The target was the flagellar biosynthesis protein FlgN from Hafniaceae.

Target sequence: MTTPAQKVNTLIQDIVSDRKIYIELIGQLEKQRAYIIARNADDLSTLNHELVENYQRLTESAQKRHDILQSLGVAGGRKGITDLFARLPEQHQPKINALWADLEQQARRCKEINERNGVMLNMQQDIVNNLINVAQPEAYLYQEG

Starting minibinder sequence: MKSREEIRQMIREVAKLFKAFDSVAKHVLKNGGDQKGYDTLIFFLLALYKFQDEIFELLIEEE

Backbone model:
Amino acid sequence: MTTPAQKVNTLIQDIVSDRKIYIELIGQLEKQRAYIIARNADDLSTLNHELVENYQRLTESAQKRHDILQSLGVAGGRKGITDLFARLPEQHQPKINALWADLEQQARRCKEINERNGVMLNMQQDIVNNLINVAQPEAYLYQEG
Amino acid sequence: MKSREEIRQMIREVAKLFKAFDSVAKHVLKNGGDQKGYDTLIFFLLALYKFQDEIFELLIEEE
Repeated sequence: MTTPAQKVNTLIQDIVSDRKIYIELIGQLEKQRAYIIARNADDLSTLNHELVENYQRLTESAQKRHDILQSLGVAGGRKGITDLFARLPEQHQPKINALWADLEQQARRCKEINERNGVMLNMQQDIVNNLINVAQPEAYLYQEG
Repeated sequence: MKSREEIRQMIREVAKLFKAFDSVAKHVLKNGGDQKGYDTLIFFLLALYKFQDEIFELLIEEE
């Protein structure tokens, strides 16, 4: 039987681990952009699998965090984290709240970088569609048939 | 709970797309940068981008 103090320690270690995964993802998303520009299909293939592995790790971590919070008698999400941290010794609250806020910031940065990559991908697709439309717009569509 | 199951399903669908991506990527490398092959890779990367946007949104909502 795990004690409440051990559960809180595990939760904090999980948050630190997730932060490292998000920082890894930031670098991978920057690499993704670079490989798209370079048309580096082989490295993109490898990177895609690495990205998926990290998404699986974060999903499993989110489930573990949810279960720990519920076993401590709080809600399984952001509200539960906030409620739990408010019950910890006051001297520890600034550092722990900063850790949680930093985790959210890393995740939002991943989303921002991904959005930038999406703009680039849409522009590349538009260039291809424009070339097809100028030369032979209907021929590309009829190749399906 | 529902959002995490949604993410797991999305990851499984993306894994299927990556098998096709890998095959096309090998073809592109073998044939010296086939433009049609690369255009197909862009299509898969657009799908991945949309999937990643939703995953990060769901993870932010949980965190």

All structures and binding outcomes were predicted from modeled interfaces, and none was measured.

The first variant changed binder Arg4 to Ala and Ile60 to Val, and was a poorer predicted binder than its parent, the starting sequence. Ala4 touched target Gln63 but lost the hydrogen bond to it and the contacts with Ala62 and His66. Val60 retained target Ala107 but lost Arg108, Lys111 and a backbone hydrogen bond to Arg78. Either shortened side chain could have been responsible.

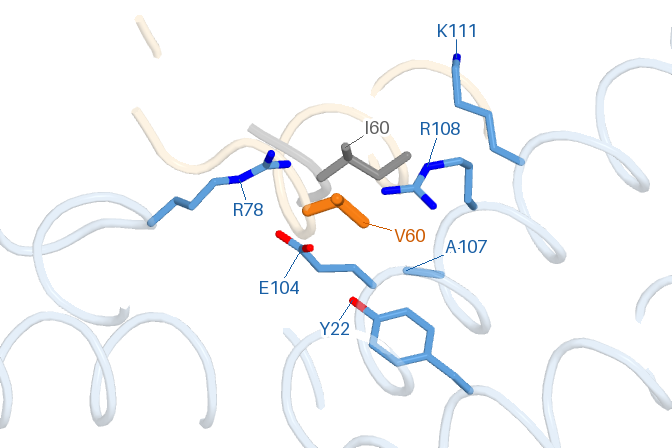
Binder Ile60 to Val is shown near target Ala107, Arg108 and Lys111, with the old side chain gray, the new one orange and target residues blue. These views use one predicted model apiece and draw its polar contacts as dashes; some don't hold up in repeat predictions, and the text doesn't count them.

Changing Gln35 to Leu was predicted to be strongly deleterious. A hydrogen bond to target Arg39 gave way to nonpolar contacts with Leu131 and Ile132, and several contacts of the binder's first helix changed. The new packing apparently did not offset these disturbances.

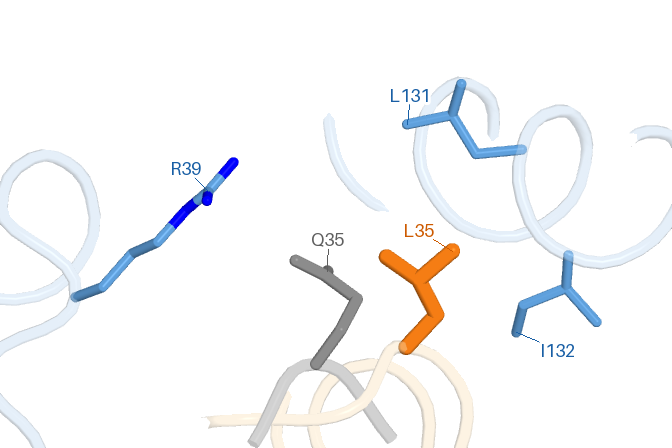
Binder Gln35 to Leu is shown with target Arg39, Leu131 and Ile132.

The edit Glu63 to Leu was predicted to stabilize the complex and entered the parent sequence. At the binder's C-terminus, glutamate had formed a salt bridge with target Arg65 and a hydrogen bond to Tyr22, but lay near the like-charged Asp18. Leucine gave up these interactions, stayed against target Trp100 and Leu103, and added Glu104. Relief of repulsion and a better match to hydrophobic neighbors probably outweighed the lost polar bonds.

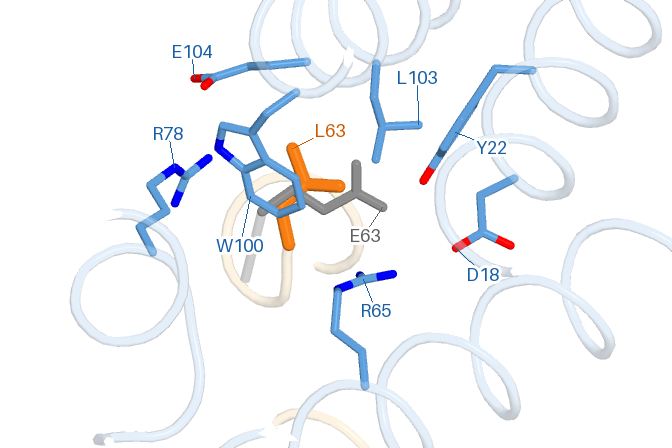
Binder Glu63 to Leu is shown with target Asp18, Arg65, Trp100 and Leu103.

Glu61 to Lys, in the second helix, was predicted to be neutral and was not retained. Glutamate had only grazed target Arg78, and lysine found no stable partner, consistent with a position at the margin of the interface.

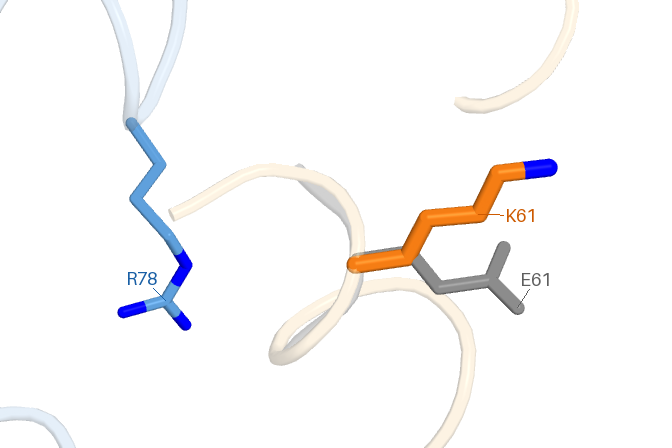
Binder Glu61 to Lys is shown with target Arg78.

Combining Arg4 to Trp with Phe18 to His left predicted binding about the same, and the parent sequence stood. Trp4 lay against target Ala62, Gln63 and His66 without arginine's hydrogen bond to Gln63. Farther along the first helix, His18 kept target Asn48 and exchanged Val52 for His49.

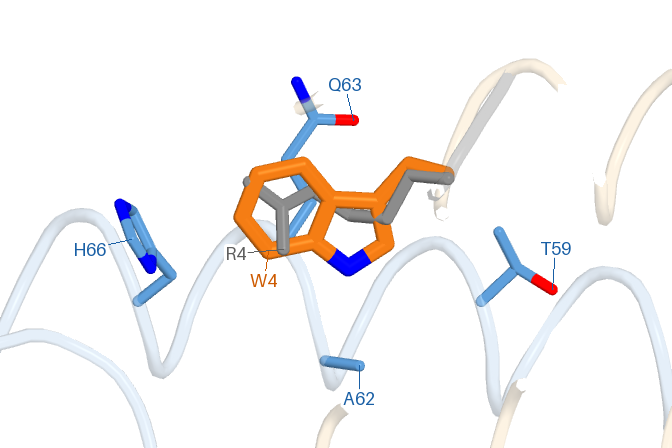
Binder Arg4 to Trp is shown with target Ala62, Gln63 and His66.

A variant carrying Arg4 to Gln and Glu62 to Met was equivalent by the score and was set aside. Gln4 preserved the hydrogen bond to target Gln63 but lost His66. Met62 rested against target Thr59 and Ala62, whereas glutamate had made only marginal contacts.

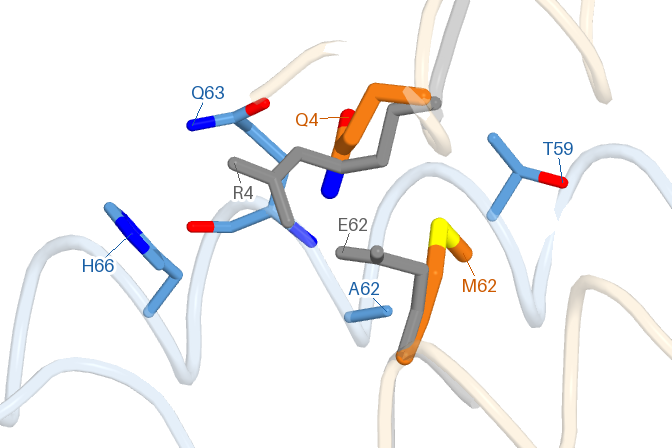
Binder Arg4 to Gln and Glu62 to Met are shown with target Thr59, Ala62, Gln63 and His66.

On its own, Arg4 to His was predicted to be neutral, so arginine stayed. Histidine kept the hydrogen bond to target Gln63 and the contact with His66 while adding Ala62, suggesting that this site did not require a long, charged side chain.

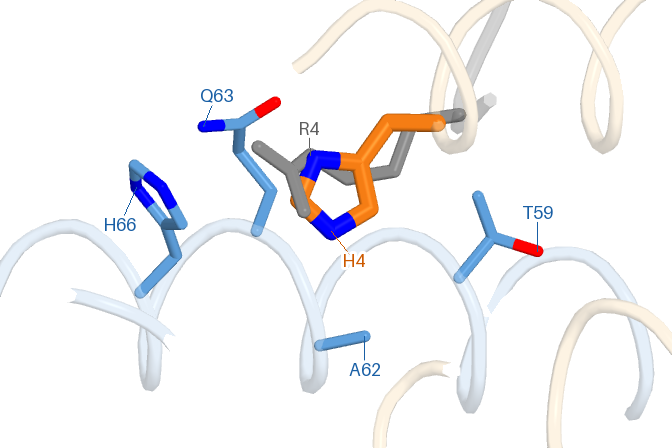
Binder Arg4 to His is shown with target Ala62, Gln63 and His66.

With Val14 to Leu, the design was expected to be a stronger binder and became the parent sequence. In the middle of the first helix, valine had scarcely reached target Val52, whereas leucine met target Tyr55. The longer side chain probably improved hydrophobic packing around a ring already contacted by both binder helices.

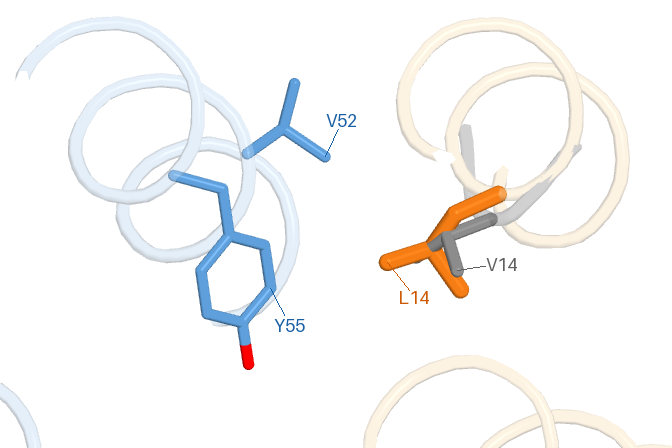
Binder Val14 to Leu is shown with target Val52 and Tyr55.

Together, Ile55 to Val and Phe56 to Arg gave a far poorer predicted binder. In the parent sequence, Ile55 touched target Tyr55, and Phe56 sat among target Leu29, Tyr55, Cys110, Lys111 and Asn114. The variant could not be placed reliably on the target, so its contacts were unknown. A positive charge in a partly nonpolar pocket beside target Lys111 was a plausible cause, although the edits were not separated.

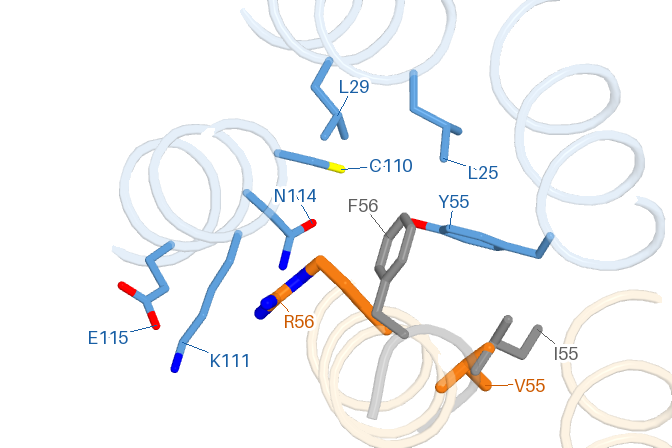
Binder Phe56 to Arg and Ile55 to Val are shown with target Leu29, Tyr55, Cys110 and Lys111.

Phe21 to Val with Asp53 to Asn was predicted to be beneficial, and both edits were carried forward. Asp53 had formed a salt bridge with target Lys111 but lay close to the negative Glu115. Asparagine hydrogen-bonded to the lysine and touched the glutamate, presumably without repulsion. Val21 largely withdrew from target Leu44, while binder Phe18 gained target Leu51. The benefit could have come from either site.

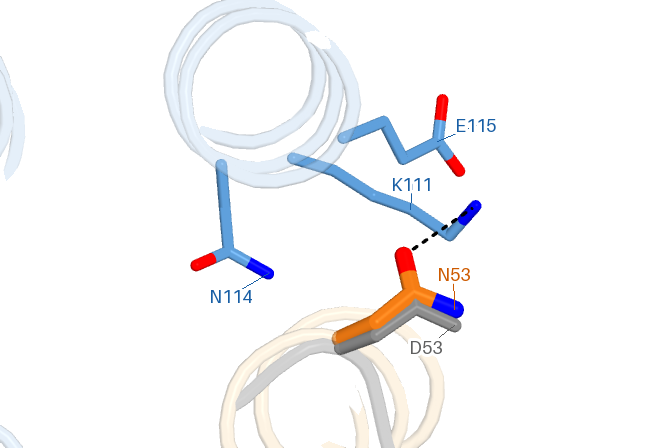
Binder Asp53 to Asn is shown with target Lys111, Asn114 and Glu115.

Changing Gln52 to Ala was predicted to destabilize the complex greatly. From the second helix, glutamine had hydrogen-bonded to target Gln32, Tyr55 and Asn114. Alanine, which has no polar side-chain atoms, kept only the packing against target Tyr55, and the binder shifted position.

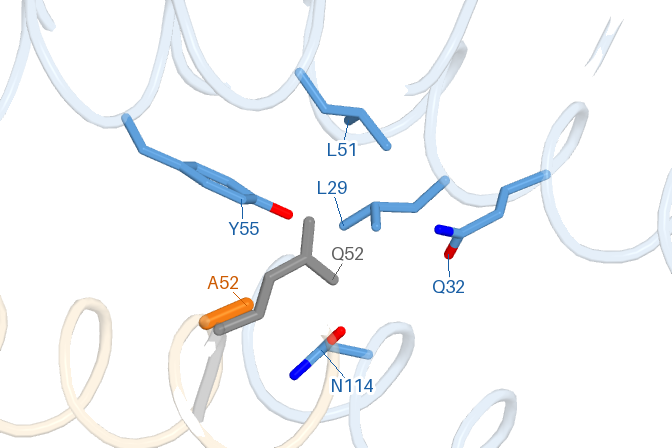
Binder Gln52 to Ala is shown with target Gln32, Tyr55 and Asn114.

The Gln52 to Ser variant was far inferior to the parent sequence by the score. Serine only brushed target Tyr55 and Asn114 and reproduced none of glutamine's hydrogen bonds. Polarity without sufficient reach appeared inadequate here.

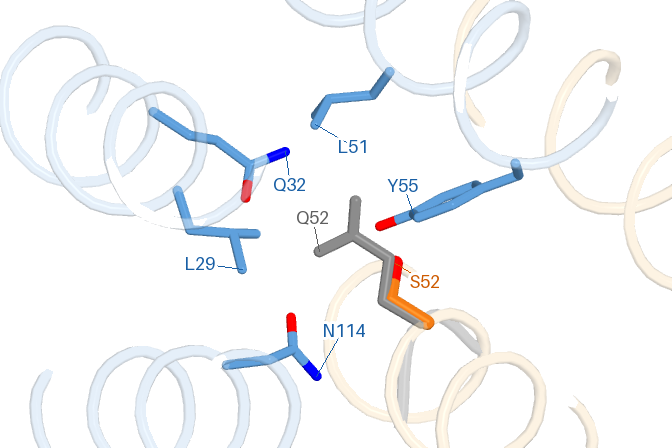
Binder Gln52 to Ser is shown with target Gln32, Tyr55 and Asn114.

Pairing Leu45 to Ile with Tyr49 to Glu was expected to give a weaker binder. Ile45 kept target Ile36 but lost Leu121. Glu49 retained the backbone hydrogen bond to target Asn114 and the contact with Gly118, but no longer covered Ile36, Asn117 or Leu121. Loss of the broad aromatic surface may have mattered, though its effect was not isolated.

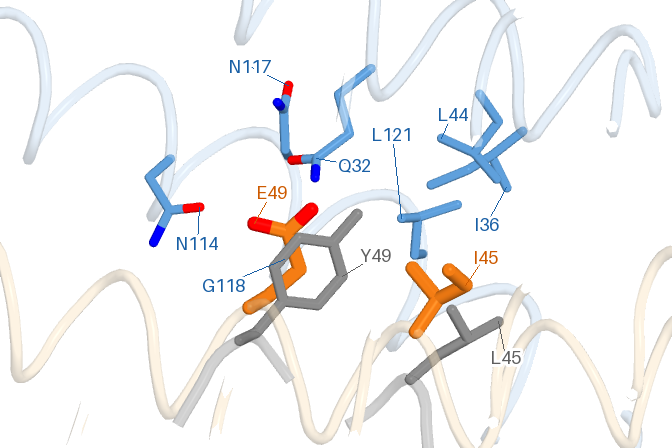
Binder Tyr49 to Glu and Leu45 to Ile are shown with target Ile36, Asn117, Gly118 and Leu121.

Leu46 to Arg was predicted to be neutral and was not adopted. Leucine had lain against target Leu121 and Asn122. Arginine still touched target Leu121 and hydrogen-bonded to Asn122 and Gln125, an apparently even trade on this mixed polar and nonpolar surface.

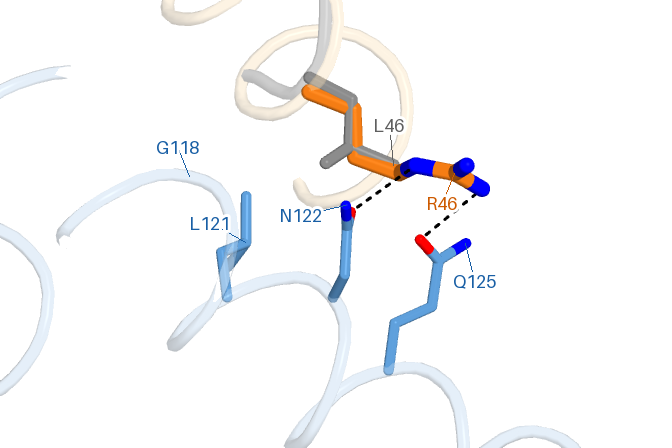
Binder Leu46 to Arg is shown with target Leu121, Asn122 and Gln125.

The variant with Leu45 to Glu and Glu61 to Ala was superior by the score and became the parent sequence. Glu45 remained against target Ile36 but lost Leu121, and Ala61 gave up a glancing contact with target Arg78. These contacts did not explain the gain, and neither edit was tested alone.

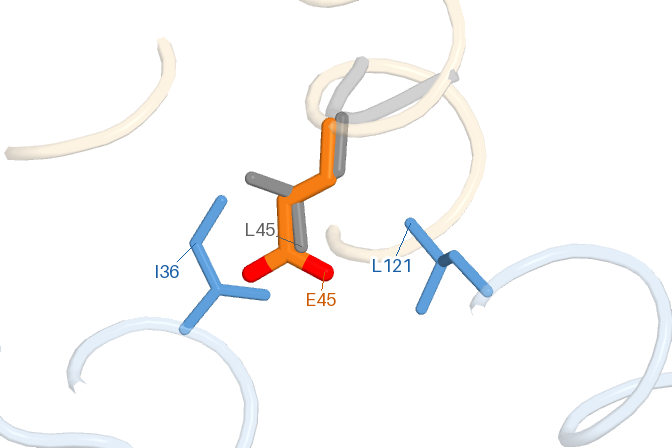
Binder Leu45 to Glu is shown with target Ile36 and Leu121.

Predicted binding was essentially unchanged by Leu46 to Met, and leucine was kept. Both side chains contacted target Leu121 and Asn122, in keeping with their similar size and hydrophobicity.

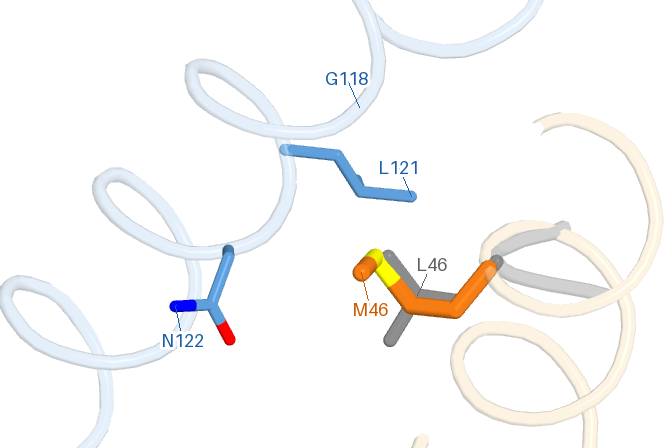
Binder Leu46 to Met is shown with target Gly118, Leu121 and Asn122.

Arg8 to His together with Gln52 to Ile was predicted to be strongly deleterious. His8 lost arginine's salt bridge with target Glu60 and its hydrogen bond to Gln63. Ile52 touched target Tyr55 and Asn114 but could not replace the amide's hydrogen bonds, and the binder moved on the target. This agreed with the other edits at position 52, although His8 may have contributed.

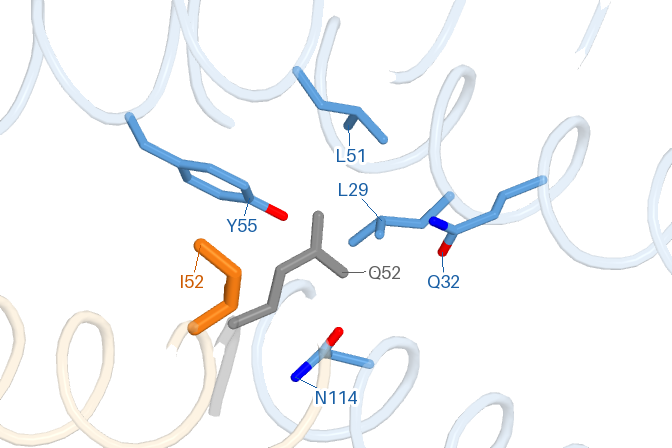
Binder Gln52 to Ile is shown with target Gln32, Tyr55 and Asn114.

Combining Arg4 to Val with Leu59 to Phe gave a comparable predicted binder, and neither edit was retained. Val4 kept target Ala62 and Gln63 but lost the hydrogen bond and the contact with His66. Phe59 extended from target Leu58 to Tyr55 and Thr59, while binder Ile55 lost contact with target Tyr55. Gains and losses may have canceled.

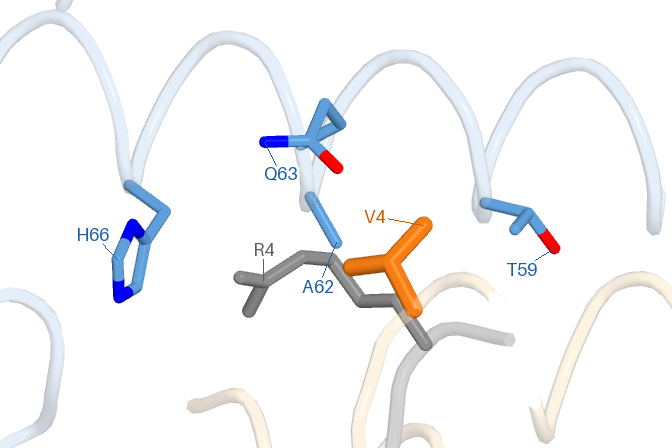
Binder Arg4 to Val is shown with target Ala62, Gln63 and His66.

Asp22 to Gln was predicted to be neutral, leaving the parent sequence in place. Aspartate had only skimmed target Ala41 and Ser45, whereas the longer glutamine hydrogen-bonded to Ser45. At the edge of the interface, such a bond may offer little advantage over bonding to water.

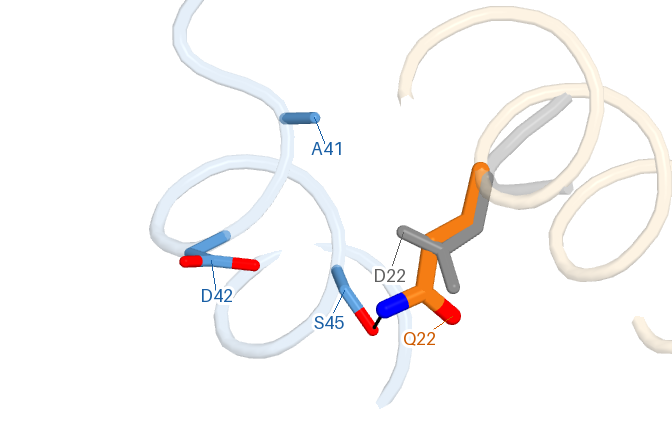
Binder Asp22 to Gln is shown with target Ala41, Asp42 and Ser45.

The best design carried Val14 to Leu, Phe21 to Val, Leu45 to Glu, Asp53 to Asn, Glu61 to Ala and Glu63 to Leu. It was a far better predicted binder than the starting sequence, and its interface was modeled with confidence.

Final sequence: MKSREEIRQMIRELAKLFKAVDSVAKHVLKNGGDQKGYDTLIFFELALYKFQNEIFELLIAEL

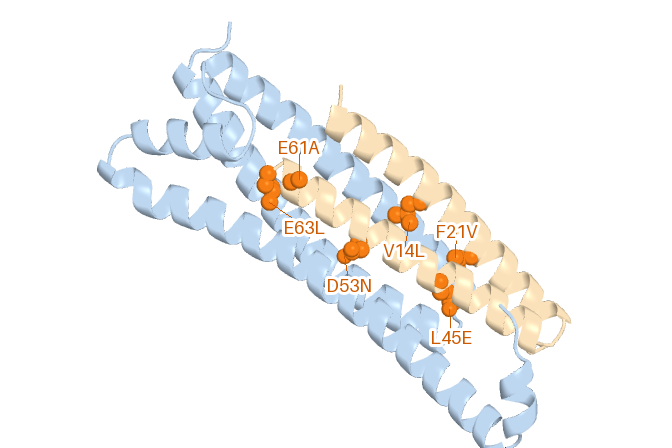
The final complex is shown with the target pale blue, the binder pale orange and the side chains that differ from the start as orange spheres.

Overall, the predictions favored an interface centered on target Tyr55 and Asn114. They preferred glutamine at binder position 52, where it bonded to both residues and to target Gln32, with hydrophobic binder Leu14, Ile55 and Phe56 around the tyrosine ring. They also favored leucine at position 63, against target Trp100 and Leu103. Paired edits gave less direct support to aromatic Tyr49 over target Ile36 and Leu121, uncharged Asn53 beside target Lys111 and Glu115, and Arg8 opposite target Glu60. Binder positions 4, 22, 46 and 61 tolerated substitution. The predictions disfavored short or nonpolar residues at position 52, leucine at 35, and variants that put charges in place of the aromatic rings at 49 or 56 or shortened 4 and 60 together. They also suggested avoiding acidic side chains near target Asp18 and Glu115, even where a salt bridge was available.